Residue replacements in a nanobody designed against a DUF1330 protein

The target was a DUF1330 domain-containing protein from Actinomycetes.

Target sequence: MLPFRPAGVHTADYSNSVPNWHPCPVAAWVISEVEVLDDERAARYRELAQDSIARYGGRYLARSAVPAALEGRWPDERRLVIVEFPSMQRAREWYASPEYSAALAVRQEALARRLLLVESLE

Starting nanobody, numbered sequentially along the chain: QVKLEESGGGLVQAGGSLRLSCAASERTVRKSNMAWFRQAPGAEREFVAVIGRYPDNTYYADSVKGRFTISRDNAKVTVYLQMNNLKREDTAVYFCAVLRITWGGGTVEAEFYWGQGTQVTVSS

Here is the predicted structure of the unmutated complex.
């Protein structure tokens, strides 16, 4: 807890002569509450979606998980998917991407969902 | 309202080539993802290829990689599908599609527009 890095911090070896120091973007979460309508089409959707997510730096934090409802109710047929992207901008790029467009074309017949995009705190 | 018109389908022998075209009615789709899907008799509509705003931003179904090439001409607002080394399983109605996404602060609108399709028949 003491100032362990006074010299290390001063080694601002990364001093920047241009004001292009920016805060690192905080992660973004895409949260999906999903009900499968057709198993075969849902499998095809998941393959296309997984590939698109990986291409845009996303990673699954939860995939088809069944939440335990500590309070309130969770519909039995619904599953939870959470994907973390490096930033809000990257998540938006993914959603609008050509790669994800292929998955979206199948989605309506494959599954019903609520899809949310939220920025994490840090 | 976006209208899409496919052309260039026809009958071709296996191993042959065809080039499909899809013209869009509105210039606003120049920034949109444009795609080809296909549907064989008795089968589900399936993804073939998609191209984003820029020419190198392409994505293909595994079944067509290396044989099909998607491209676009933004001046004409047209997307193309060059199909080489055609196989019997490529026989299908080919549909052009556009996905438009509009961001509105905390909301998004995503709309698909589809053409009427063009028949491709590959004979042995």
């Amino acid at each position: 807890m003491l100032p362990f890095r006074p010299a290390g911090v001063h080694t601002a070896d990364y001093s920047n002569s241009v004001p292009n120091w920016h805060p690192c973007p905080v992660a973004a979460w895409v949260i999906s509450e999903v009900e499968v309508l057709d198993d075969e089409r849902a499998a095809r959707y998941r393959e296309l979606a997984q590939d698109s997510i990986a291409r845009y730096g996303g990673r699954y934090l939860a995939r088809s998980a069944v939440p335990a409802a500590l309070e309130g109710r969770w519909p039995d047929e619904r599953r939870l998917v959470i994907v973390e992207f490096p930033s809000m901008q990257r998540a938006r790029e993914w959603y609008a991407s050509p790669e994800y467009s292929a998955a979206l074309a199948v989605r309506q017949e494959a599954l019903a969902r609520r899809l949310l995009l939220v920025e994490s705190l840090e | 309202q976006v209208k899409l018109e496919e052309s260039g389908g026809g009958l071709v022998q296996a191993g042959g080539s065809l080039r499909l075209s899809c013209a869009a009615s509105e210039r606003t789709v120049r920034k949109s993802n444009m795609a080809w899907f296909r549907q064989a008799p008795g089968a589900e509509r399936e993804f073939v290829a998609v191209i984003g705003r820029y020419p190198d931003n392409t994505y293909y179904a595994d079944s067509v990689k290396g044989r099909f090439t998607i491209s676009r001409d933004n001046a004409k607002v047209t997307v193309y599908l060059q199909m080489n080394n055609l196989k019997r399983e490529d026989t299908a109605v080919y549909f052009c599609a556009v996905l438009r996404i509009t961001w509105g602060g905390g909301t998004v609108e995503a709309e698909f527009y589809w053409g009427q399709g063009t028949q491709v028949t590959v004979s042995s």

All structures and binding outcomes here were predicted by computer, not measured.

1. With V50L/F112S, the complex was predicted to form far less readily. The binder's Val50 in CDR2 had rested on target Pro98, and its Phe112 in CDR3 on target Leu104 and Ala105. No reliable pose emerged, so crowding by leucine and lost nonpolar surface at serine were only possible explanations. The starting sequence remained the working design.

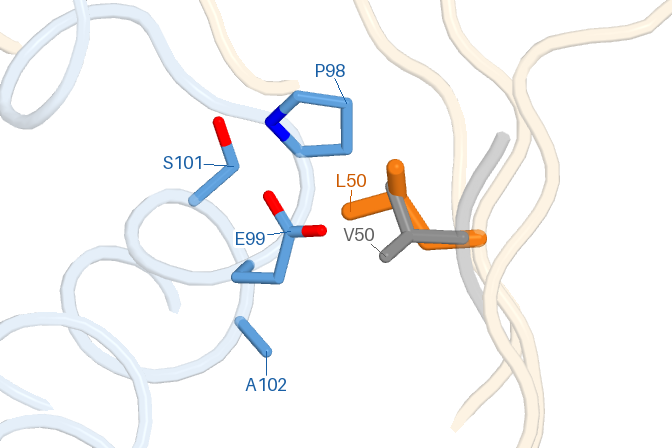
V50L near target Pro98 and Ala102, with the old side chain gray, the new one orange and target residues blue. Here and below, any dashes link polar atoms that lie close in one sampled model; the text follows the consensus of the predictions, so the two can differ.

2. Y59L/G105A left predicted binding about level and was not kept. In CDR2, Tyr59 had hydrogen-bonded to target Asp51 and lain against Arg55, Glu99 and Ala102, whereas leucine retained only Glu99. Binder position 105 made no lasting contact either way. The contacts did not explain why the loss cost so little.

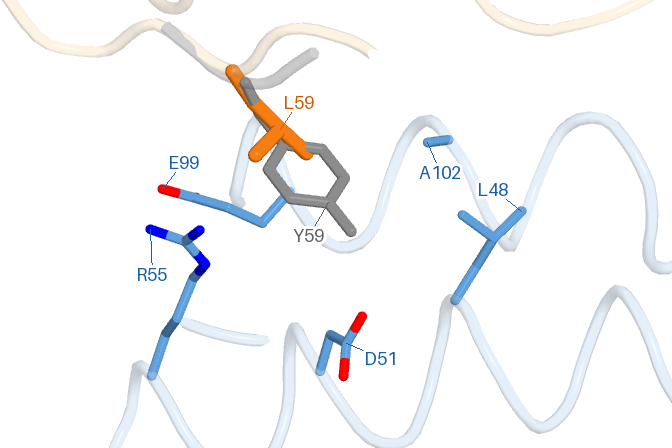
Y59L with target Asp51, Arg55, Glu99 and Ala102.

3. Relative to the working design, N57L/F112Y seemed to disfavor complex formation strongly in the model. The binder's Asn57 in CDR2 had touched target Pro98. Tyrosine at 112 may have brought a hydroxyl against nonpolar target Leu104 and Ala105, but the pose was too uncertain to blame either replacement.

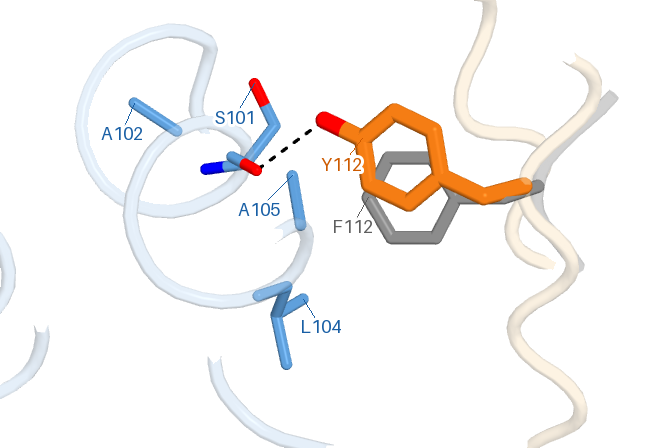
F112Y beside target Leu104 and Ala105.

4. V50A/L99T was expected to weaken the complex. The binder's Ala50 still reached target Pro98, but Thr99 in CDR3 only grazed Ser101, against which leucine had packed. Asn33 in CDR1 also lost its hydrogen bond to that serine, suggesting that the smaller side chains supported this patch less well.

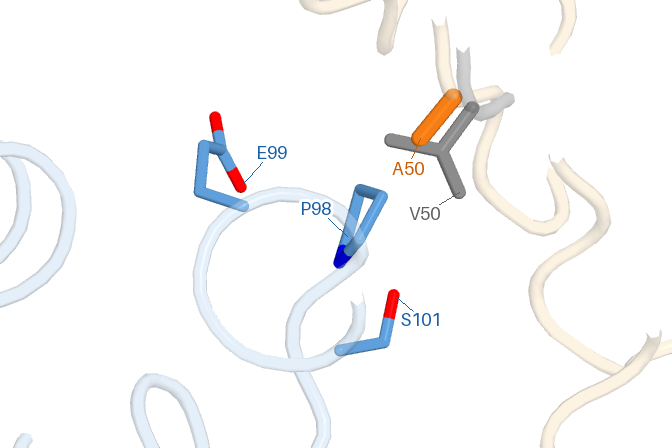
V50A with target Pro98, Glu99 and Ser101.

5. With Y59K/W103Y, the complex was predicted to form much less readily. The binder's Tyr59 had bonded to target Asp51, and Trp103 in CDR3 had lain against target Arg92 and Tyr95. Lysine might have paired with nearby acids or been repelled by target Arg55, but no dependable pose showed which.

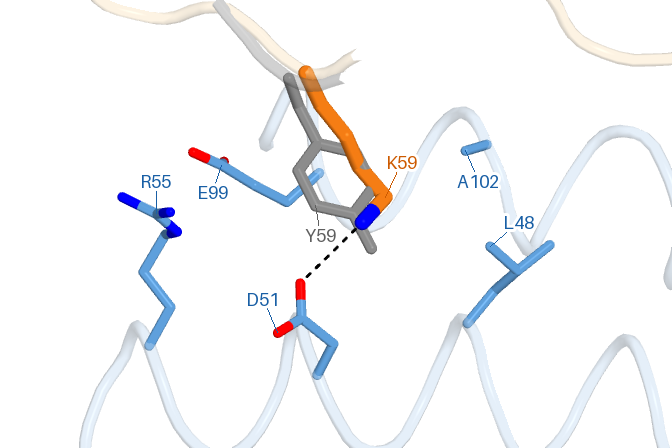
Y59K among target Asp51, Arg55 and Glu99.

6. For W103F/F112T, computed binding moved neither up nor down appreciably, and the variant was set aside. The binder's Phe103 lost target Tyr95 and only brushed Arg92, while Thr112 kept Ala105 but lost Leu104. Perhaps in compensation, binder Asn33 settled against Ser101, framework Phe37 reached Ala102 and Val106, and framework Glu44 no longer lay near the like-charged target Glu109.

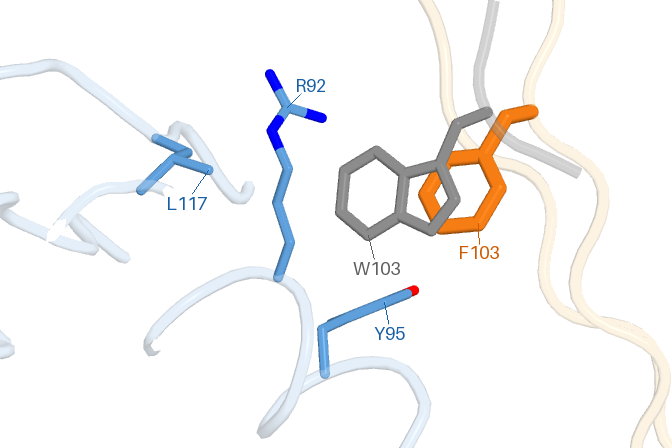
W103F beside target Arg92 and Tyr95.

7. W103F/F112I seemed to favor complex formation in the model and became the working design. The binder's Phe103 packed against target Arg92 and Ala96, Ile112 met Ala105, and the shifts at binder Asn33, Phe37 and Glu44 recurred. Only position 112 differed from the previous variant, so isoleucine accounted for the advantage over threonine, probably by offering a wholly nonpolar surface to the target's alanine.

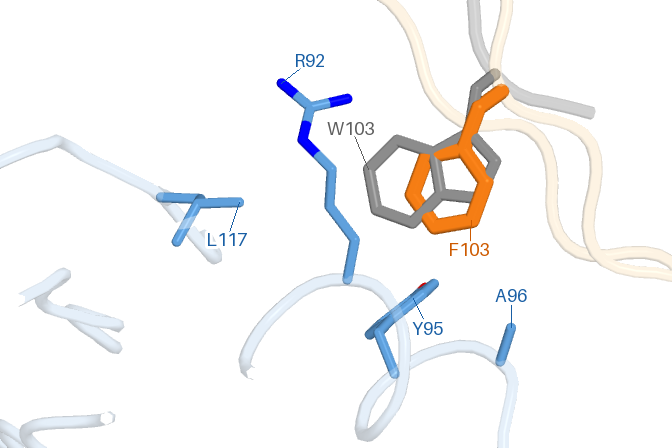
W103F with target Arg92, Tyr95 and Ala96.

8. N57I/V108L was expected to loosen the complex. The binder's Ile57 still touched target Pro98, and Leu108 in CDR3 still touched Tyr95, but Phe103 lost Ala96. The added bulk found no new partners and may have displaced the loop.

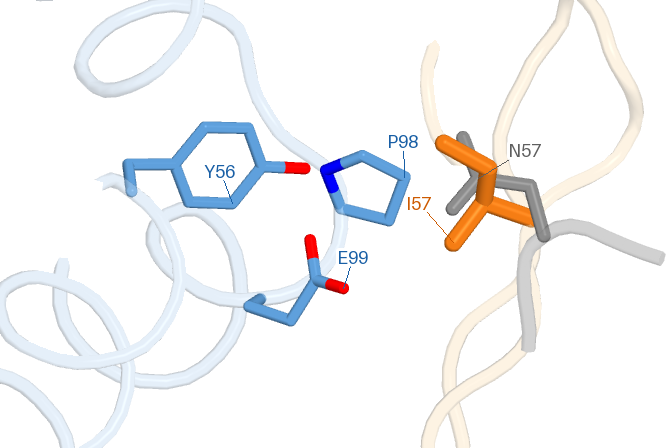
N57I near target Tyr56, Pro98 and Glu99.

9. With L99Q/I112P, the complex was predicted to form far less readily, and the binder could not be placed with confidence. Its Leu99 had covered target Ser101 and Ala105, and Ile112 had shared Ala105. Glutamine added polarity and proline constrained the backbone, either of which could have spoiled this patch.

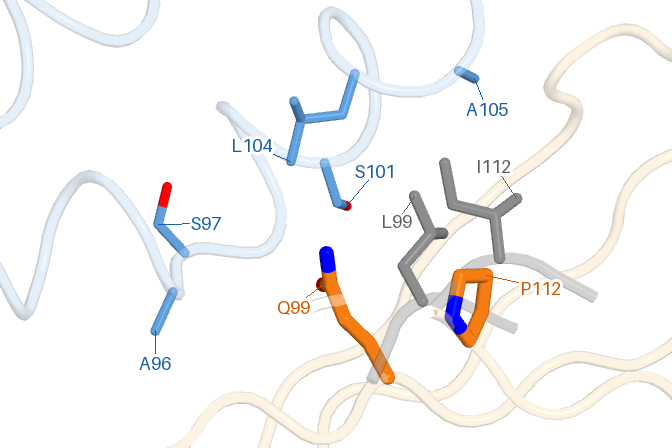
L99Q/I112P with target Ser101, Leu104 and Ala105.

10. For V50L/N57F, computed binding went sharply downward, with no trustworthy pose. Both binder positions had touched target Pro98, and both side chains grew. Leu50 had now appeared in two large losses, consistent with limited room there, although it was never tested alone.

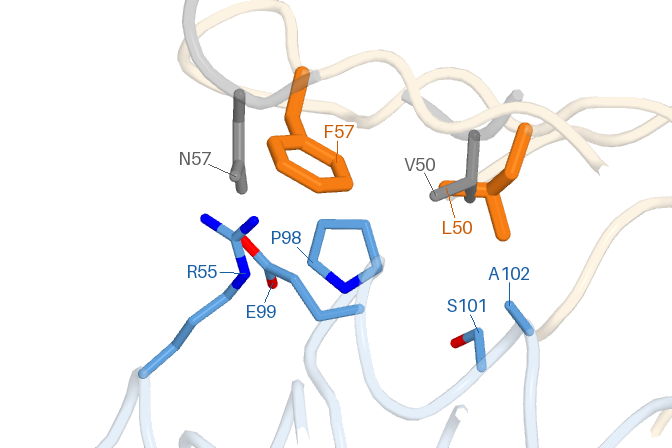
V50L/N57F around target Pro98, with Arg55 and Glu99.

11. Relative to the working design, L99K/A110T seemed to disfavor the modelled complex heavily. The binder's Leu99 had packed on target Ser101 and Ala105, while Ala110 in CDR3 had only skimmed Tyr95. The pose was unresolved, but burying a charge in leucine's place was plausibly costly.

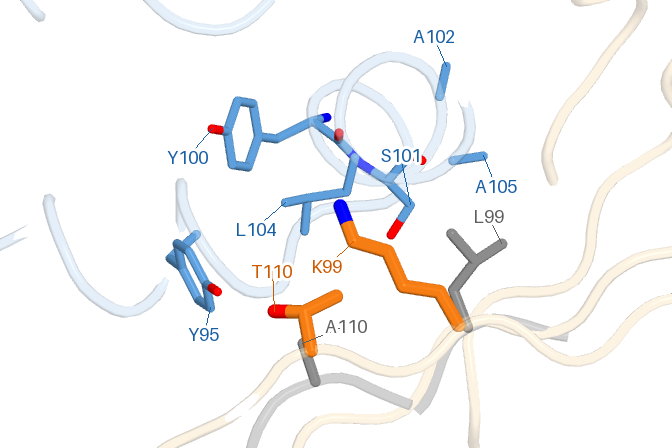
L99K/A110T laid onto the working design's pose, near target Tyr95, Ser101 and Ala105.

12. V108A/E109T was expected to strengthen the complex and was carried into the working design. The binder's Ala108 preserved valine's contact with target Tyr95, while binder position 109 had no steady partner before or after. A smaller side chain or the removal of a negative charge may have helped, but the contacts did not reveal the cause.

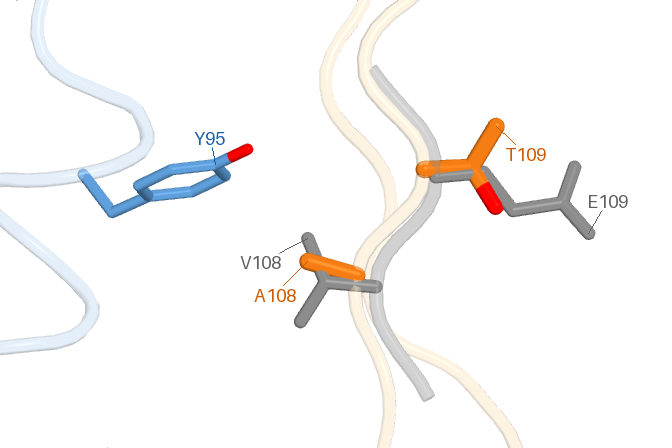
V108A/E109T beside target Tyr95.

13. With L99T/F103Y, the complex was predicted to form much less readily, and its pose was uncertain. The binder's Leu99 had lain on target Ser101 and Ala105, and Phe103 on Arg92, Tyr95 and Ala96. Each replacement introduced a hydroxyl at a packed position, where shedding water may have gone uncompensated.

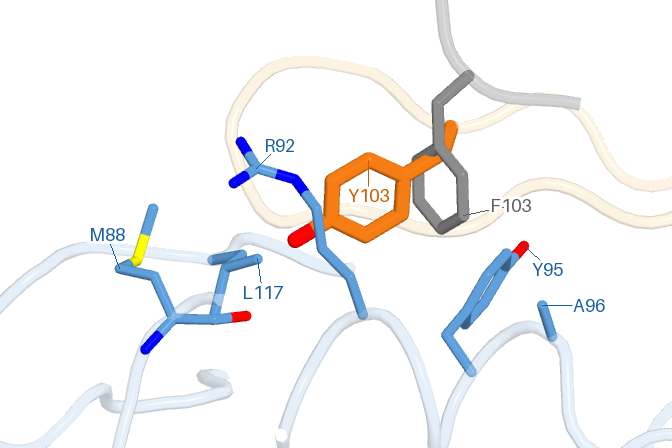
F103Y laid onto the working design's pose, with target Arg92, Tyr95 and Ala96.

14. For N57S/I101M, computed binding moved downward. The binder's Ser57 scarcely reached target Pro98. In CDR3, Ile101 had packed against target Tyr95, Ala96 and Leu104, and methionine exchanged Ala96 for Ser101. Binder Phe103 also lost Ala96, so both CDR2 and CDR3 appeared less snug.

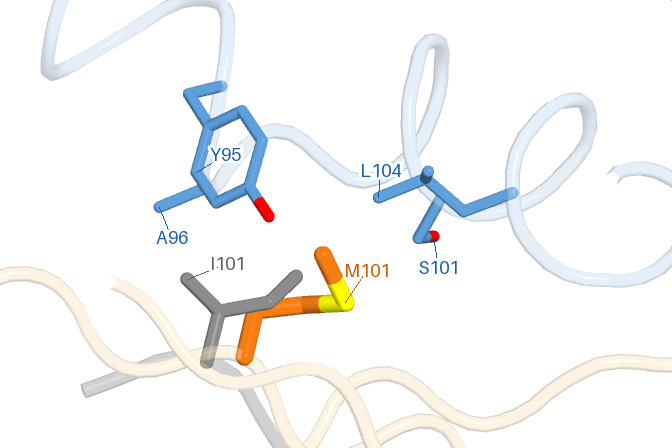
I101M with target Tyr95, Ala96, Ser101 and Leu104.

15. Y59H/I101M also seemed to disfavor complex formation in the model. The binder's His59 preserved tyrosine's hydrogen bond to target Asp51 and its packing on Glu99. Met101 gained target Ser101 but this time lost Tyr95, and Phe103 again left Ala96. The repeated pattern suggested that branched isoleucine seated CDR3 better than flexible methionine.

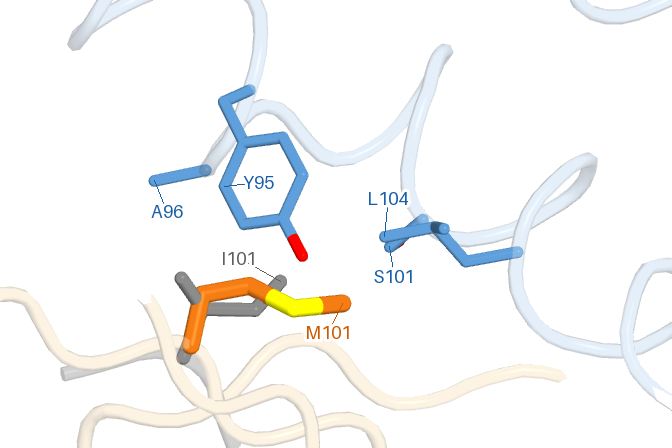
I101M among target Tyr95, Ala96, Ser101 and Leu104.

16. G52R/F103Y was expected to weaken the complex greatly, and no credible pose was found. The binder's Gly52 in CDR2 had just reached target Pro98, perhaps leaving little room for arginine. Tyrosine altered the ring that had lain on target Arg92, Tyr95 and Ala96. Every Tyr103 variant had fared badly, though always alongside another replacement.

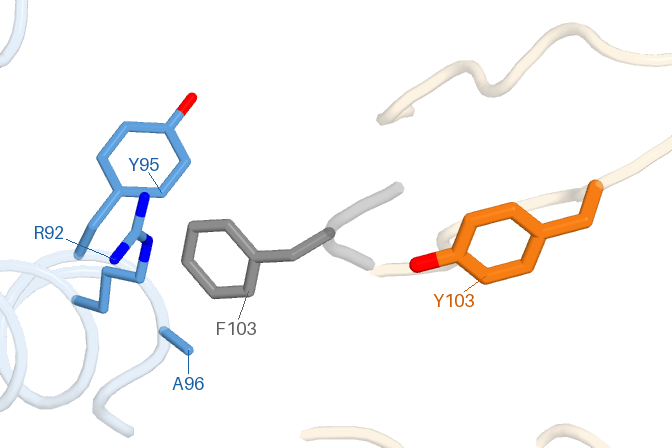
F103Y superimposed on the working design's pose, beside target Arg92, Tyr95 and Ala96.

17. With S32D/G106R, the complex was predicted to form more readily, and both replacements were kept. Neither binder position 32 in CDR1 nor 106 in CDR3 touched the target steadily, before or after. The contacts therefore left the gain unexplained, although loop shape or longer-range charge effects could have contributed.

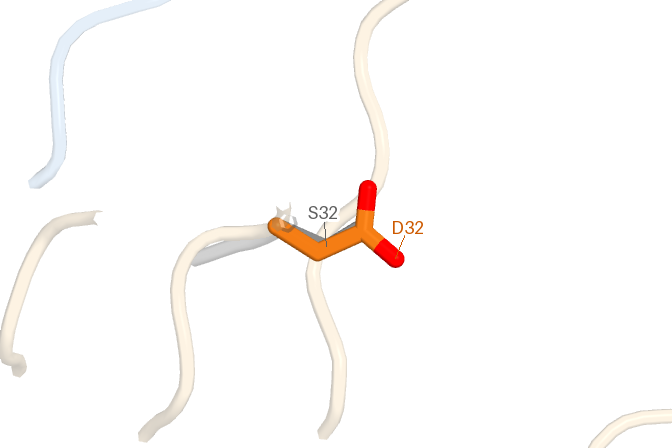
S32D, with no target residue close enough to be drawn.

This last variant was the best overall, combining S32D/W103F/G106R/V108A/E109T/F112I. Its predicted binding was far better than that of the starting nanobody, and its interface was modelled with confidence.

Final sequence: QVKLEESGGGLVQAGGSLRLSCAASERTVRKDNMAWFRQAPGAEREFVAVIGRYPDNTYYADSVKGRFTISRDNAKVTVYLQMNNLKREDTAVYFCAVLRITFGGRTATAEIYWGQGTQVTVSS

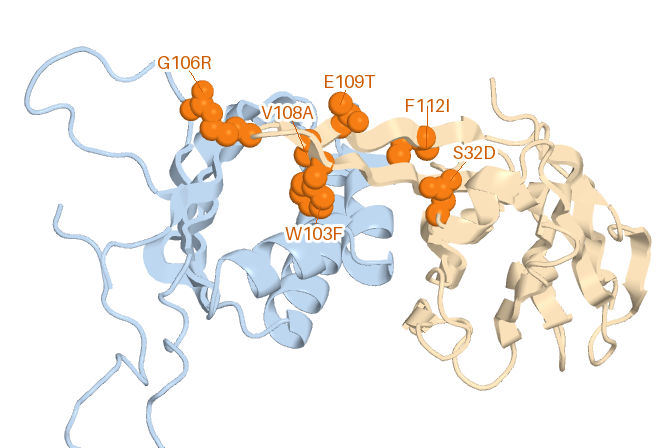
The whole final complex, with the target pale blue, the binder pale orange and side chains that differ from the start as orange spheres.

The predictions favored a binder that covered the largely helical target surface from Arg92 to Val106 with closely fitted, mostly nonpolar side chains. Binder Phe103, Ile101 and a small Ala108 gathered around target Tyr95, while Leu99, Ile112 and framework Phe37 and Trp114 surrounded target Ala105. Framework Phe47 covered target Leu48 and Ala102, and the modestly sized Val50 and Asn57 met Pro98.

Polar contacts completed the site. Binder Asn33 hydrogen-bonded to target Ser101 and the backbone of Ala96 and Ser97, and Glu44 formed a salt bridge with Arg41. Tyr59 bonded to target Asp51, although that bond appeared dispensable in one variant.

Because the replacements came in pairs, the cautions were tentative. The predictions favored keeping Asn57 and avoiding extra bulk at binder positions 50, 52 and 108, polar or charged residues at 99, methionine at 101 and tyrosine at 103. At 112, they favored compact, nonpolar isoleucine over threonine, while serine, tyrosine and proline appeared only in variants with much poorer predicted binding.